# Editing a nanobody against a Corynebacterium threonine/serine exporter family protein

Target sequence: MADNHVEFAQEANTALRFGMLLLSAGASSYRVIRAVKRCARSLGFDKADALVGFNTISCTFHHGEEFRTVSPRW

Starting nanobody, numbered sequentially along the chain: QVQLQESGGGLVQPGGSLRLSCTASESSFNFVLMGWYRQISGKERELVARITFETGRTDYSDSVKGRFTITRDNTKNTVYLQMNSLKRGDTAVYYCNALGPAGRDLEDIWGQGTQVTVSS

All structures and outcomes here are computed predictions, not measurements, and real binding may differ.

## Trial 1

Problem: What follows from two CDR2 edits, T to E at position 55 and R to E at position 57?

Solution: Predicted binding is far weaker, so the starting design remains the baseline. Binder T55 originally rests against target Q10, and binder R57 forms salt bridges with target E7 and E11. The variant has no reliable pose, plausibly because its new negative charges repel those glutamates.

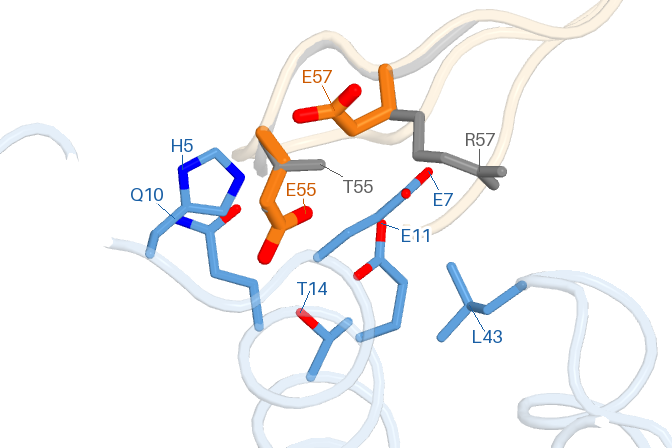
T to E at position 55 and R to E at position 57, overlaid on the earlier pose, with old side chains gray, new ones orange, and target residues including E7, Q10 and E11 blue. In every panel, a dashed line is a polar contact in that particular model; some don't hold up in repeat predictions, and the text doesn't count them.

## Trial 2

Problem: How does D to F at position 108, in CDR3, fare?

Solution: Predicted affinity is about the same, and the baseline stays. A salt bridge with target R38 becomes packing against that arginine, apparently an even trade.

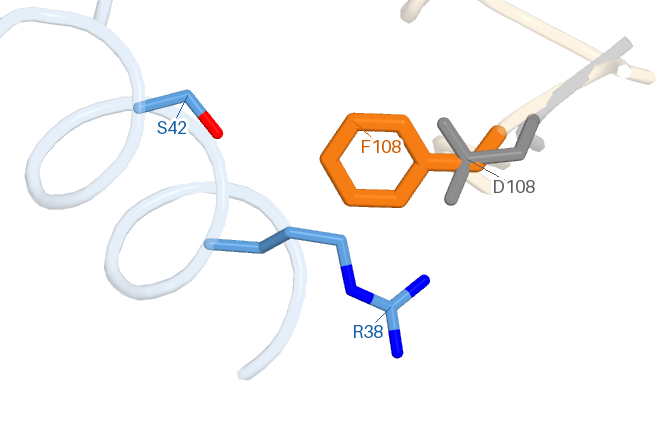
D to F at position 108, with target R38 and S42.

## Trial 3

Problem: What does P to F at position 101, in CDR3, do?

Solution: Predicted affinity decreases, and the edit is dropped. The proline lies against target F18, whereas the variant cannot be placed confidently. A rigid, bulky ring may fit poorly here.

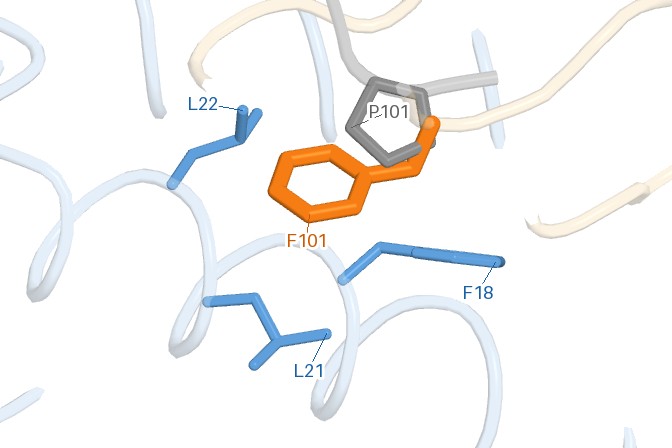
P to F at position 101, with target F18, L21 and L22.

## Trial 4

Problem: What is the effect of L to T at position 33, in CDR1?

Solution: Predicted binding is stronger, and this becomes the baseline. Threonine keeps leucine's contact with target S42 and adds a hydrogen bond, suggesting that a small polar partner suits this serine. Binder R50 also gains contact with target S42, and binder P101 with target L21.

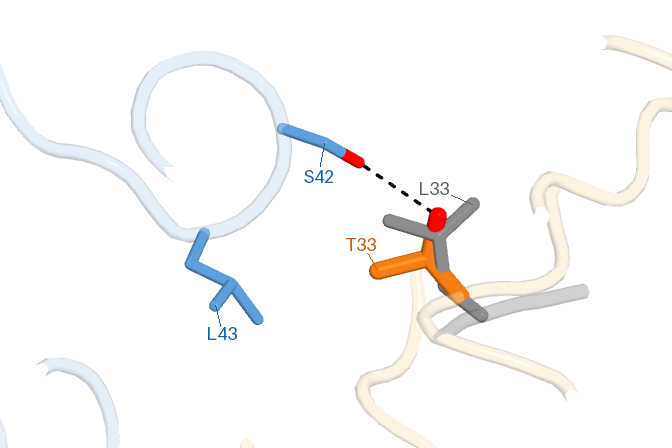
L to T at position 33, with target S42 and L43.

## Trial 5

Problem: How does the design respond to N to L at position 30, in CDR1?

Solution: Predicted affinity decreases, so asparagine stays. It only grazes target F18, while leucine packs against the ring. The contacts do not explain the loss.

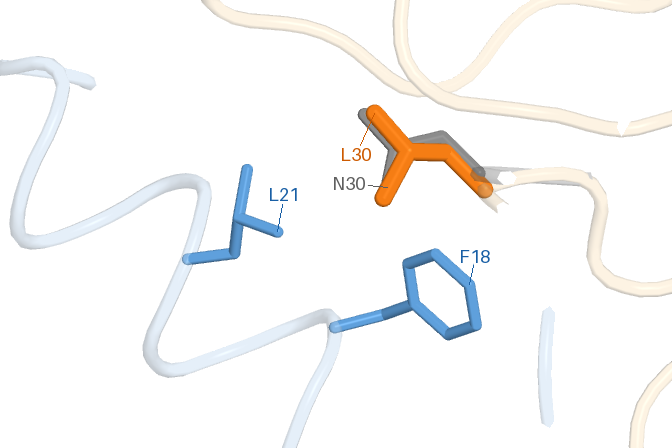
N to L at position 30, with target F18 and L21.

## Trial 6

Problem: What happens with L to Q at position 99, in CDR3?

Solution: Predicted binding is much weaker, and the baseline stands. Leucine leans on target R38, but the glutamine variant yields no dependable pose. A polar amide may be a poor substitute for hydrocarbon in this spot.

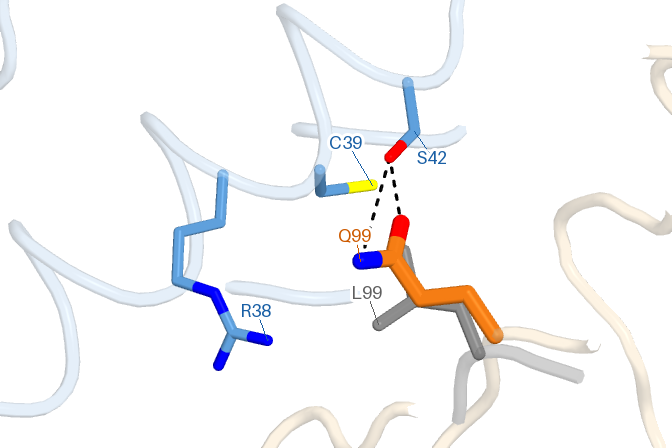
L to Q at position 99, with target R38, C39 and S42.

## Trial 7

Problem: What comes of pairing F to V at position 31, in CDR1, with P to M at position 101, in CDR3?

Solution: Predicted affinity increases, and both edits enter the baseline. Binder residue 31 only brushes target F18 either way. Methionine keeps proline's contacts with target F18 and L21 and also reaches target L22. Its flexible chain may fit this hydrophobic patch better than the phenylalanine of trial 3, though neither edit is tested alone.

Elsewhere, binder R104 trades a hydrogen bond to the backbone of target A25 for packing. Binder T55 stops packing against target Q10, and binder D105 loses its salt bridge with target R34.

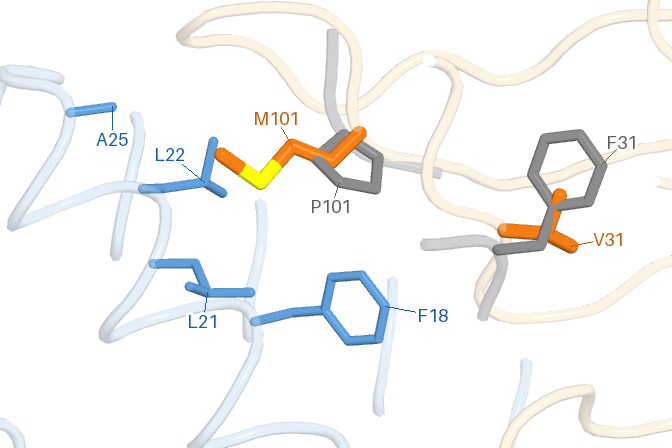
F to V at position 31 and P to M at position 101, with target F18, L21, L22 and A25.

## Trial 8

Problem: How does L to V at position 106, in CDR3, compare with the baseline?

Solution: Predicted binding is essentially unchanged, and leucine is retained. Both side chains sit against target A35 and C39, and the binder backbone keeps its hydrogen bond to target R38, so the shorter hydrophobic group seems sufficient. Binder D105 regains its salt bridge with target R34.

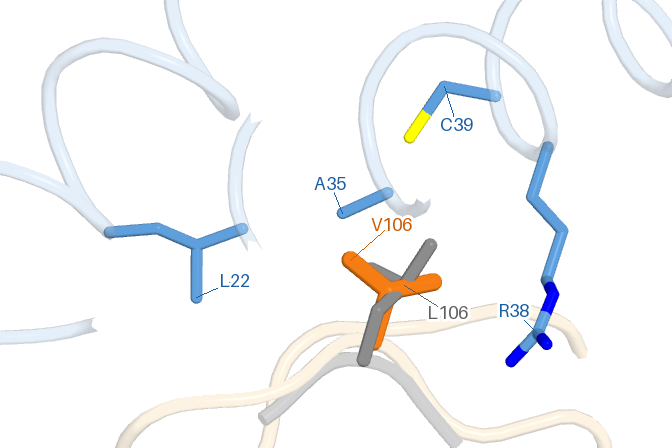
L to V at position 106, with target A35, R38 and C39.

## Trial 9

Problem: What results from R to E at position 104 and E to K at position 107, both in CDR3?

Solution: The pair weakens predicted binding and is discarded. Binder residue 104 keeps contact with target A25 but loses target G26. Binder residue 107 hardly meets target R38 in either form, although binder L106 now packs there. Lysine near that arginine could be unfavorable, but the two charge reversals cannot be judged separately.

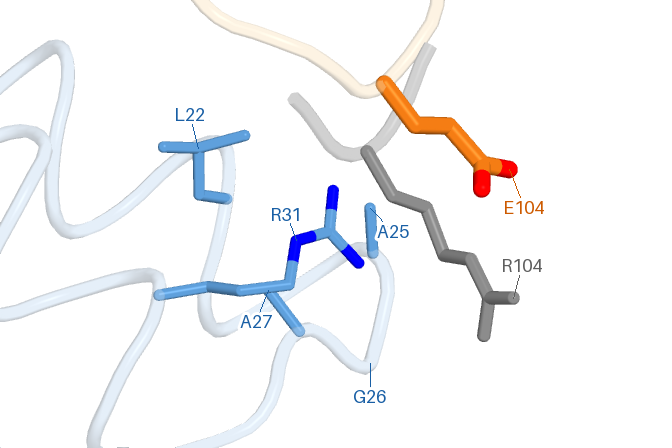
R to E at position 104, with target A25, G26 and R31.

## Trial 10

Problem: What do T to K at position 33, in CDR1, and T to R at position 55, in CDR2, do together?

Solution: Predicted affinity decreases sharply, and both threonines stay. In the baseline, binder T33 hydrogen-bonds to target S42, and binder T55 lightly touches target Q10, E11 and T14. The variant's pose is uncertain. Losing the hydroxyl at binder position 33, or crowding by either long side chain, could be responsible.

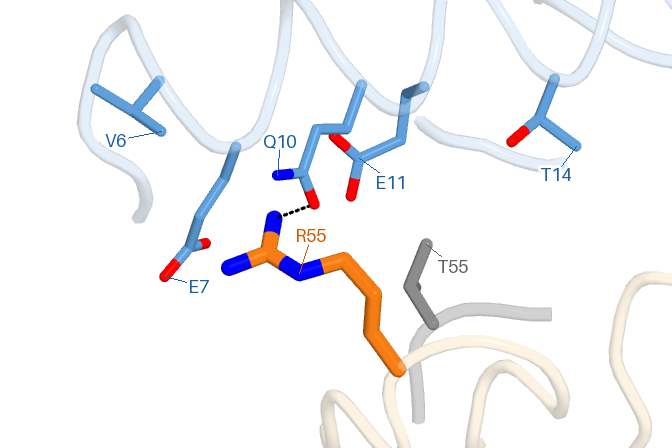
T to R at position 55, with target Q10, E11 and T14.

## Trial 11

Problem: How does N to L at position 30 fare on the present baseline?

Solution: This time predicted affinity holds about level, and the edit is not adopted. Asparagine now packs against target F18 itself, and leucine adds no new partner. The contrast with trial 5 suggests that the surrounding residues influence this edit's effect.

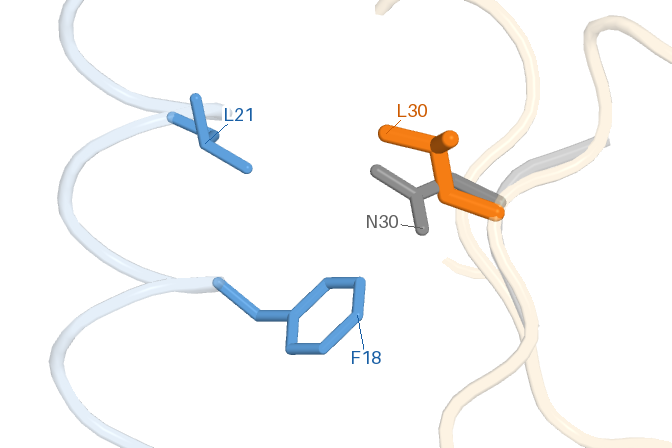
N to L at position 30, with target F18 and L21.

## Trial 12

Problem: What about N to M at position 30?

Solution: Predicted binding is about as strong as before, so the baseline stays. Methionine reaches target L21 as well as F18, while binder R57 loses its packing against target E11. These changes may offset each other.

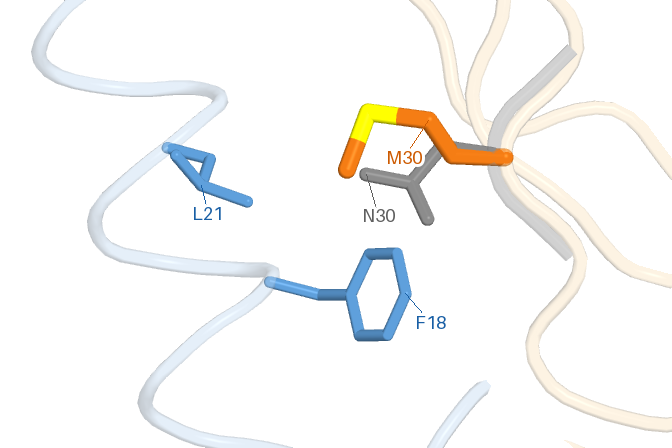
N to M at position 30, with target F18 and L21.

## Trial 13

Problem: What is the effect of L to Y at position 99, in CDR3?

Solution: Predicted affinity decreases greatly, and leucine stays. It only skims target R38, C39 and S42, whereas tyrosine presses against all three. Binder D108 gains a salt bridge with target R38. Binder L106 gains contact with target F18 and L22 but loses its backbone hydrogen bond to target R38.

The large ring may distort the loop despite the added contacts. Together with trial 6, this suggests a need for a moderately sized, nonpolar side chain.

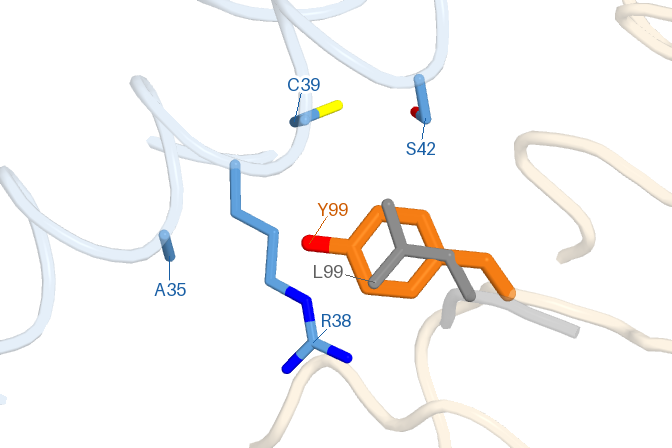
L to Y at position 99, with target R38, C39 and S42.

## Trial 14

Problem: What happens with T to A at position 52, in CDR2?

Solution: Predicted binding is stronger, and alanine joins the baseline. It makes less contact with target L43 than threonine does, but binder T33 now reaches that leucine, and binder T55 settles against target Q10 and E11. The smaller side chain probably lets its neighbors fit more closely.

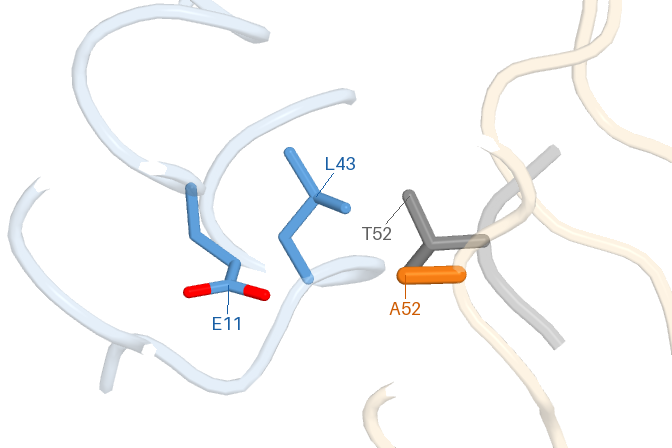
T to A at position 52, with target E11 and L43.

## Trial 15

Problem: What follows from V to D at position 31, in CDR1, with R to Y at position 50, in CDR2?

Solution: Predicted binding is far weaker, and neither edit is kept. Binder R50 lies against target S42 and hydrogen-bonds to its backbone, while tyrosine finds no consistent partner. Binder residue 31 still only brushes target F18.

The pose shifts, costing binder T33 its hydrogen bond to target S42 and its packing with target L43, and binder T55 its hydrogen bond to target E11. Losing the arginine anchor is a plausible cause, but the new charge near target F18 may also contribute.

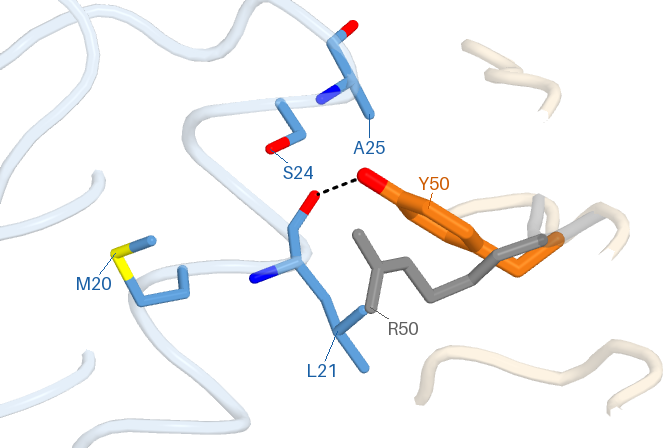
R to Y at position 50, with the old binder overlaid on the new pose beside target M20, L21, S24 and A25.

## Trial 16

Problem: With binder A52 in place, what does N to L at position 30 do?

Solution: There is no appreciable change in predicted affinity, and asparagine remains. Either side chain rests against target F18, so extra hydrophobicity seems to offer nothing here.

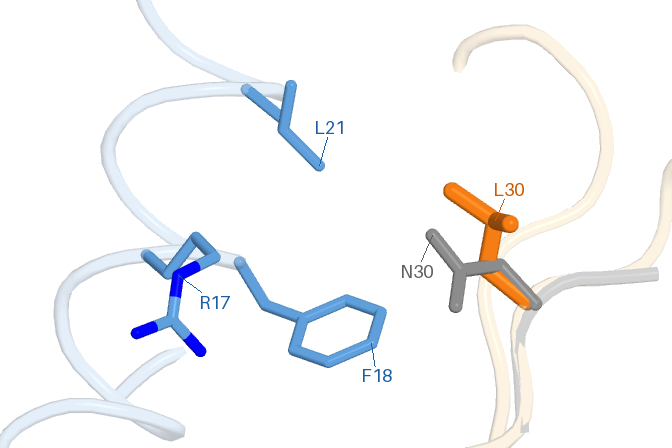
N to L at position 30, with target R17, F18 and L21.

## What the predictions favor

The best design comes from trial 14 and has far stronger predicted binding than the start. It carries F to V at position 31, L to T at position 33, T to A at position 52 and P to M at position 101.

Final nanobody: QVQLQESGGGLVQPGGSLRLSCTASESSFNVVTMGWYRQISGKERELVARIAFETGRTDYSDSVKGRFTITRDNTKNTVYLQMNSLKRGDTAVYYCNALGMAGRDLEDIWGQGTQVTVSS

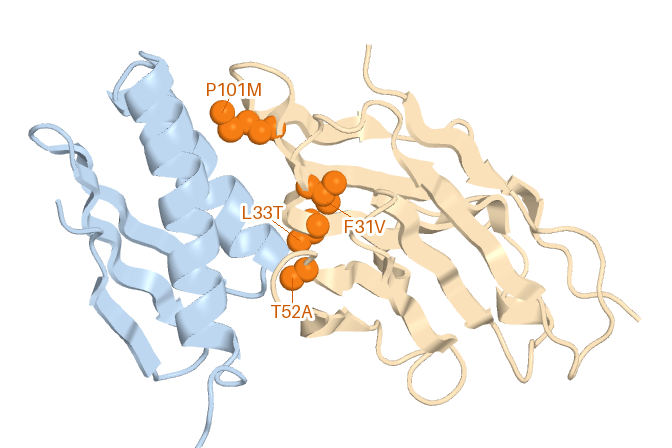
The final complex, with the target pale blue, the binder pale orange, and side chains that differ from the start as orange spheres.

On this largely helical site, the predictions favor a nonpolar center. Binder V32 covers target F18, C39 and L43, flexible binder M101 spans target F18, L21 and L22, and binder L106 meets target A35, R38 and C39, with valine doing about as well. At binder position 99, against target R38, leucine is strongly preferred to glutamine or tyrosine.

Around target S42 and L43, they favor hydrogen bonds from binder T33 and R50, with a small residue at binder position 52. Complementary polar groups complete the interface: binder E54 pairs with target T14 and R17, binder T55 with target E11, binder R57 with target E7, and binder D105 with target R31.

The predictions disfavor phenylalanine at binder position 101 and show no benefit from leucine or methionine at binder position 30. They also argue against these binder combinations, each tested only as a pair: glutamates at 55 and 57, long basic residues at 33 and 55, reversed charges at 104 and 107, and aspartate at 31 with tyrosine at 50.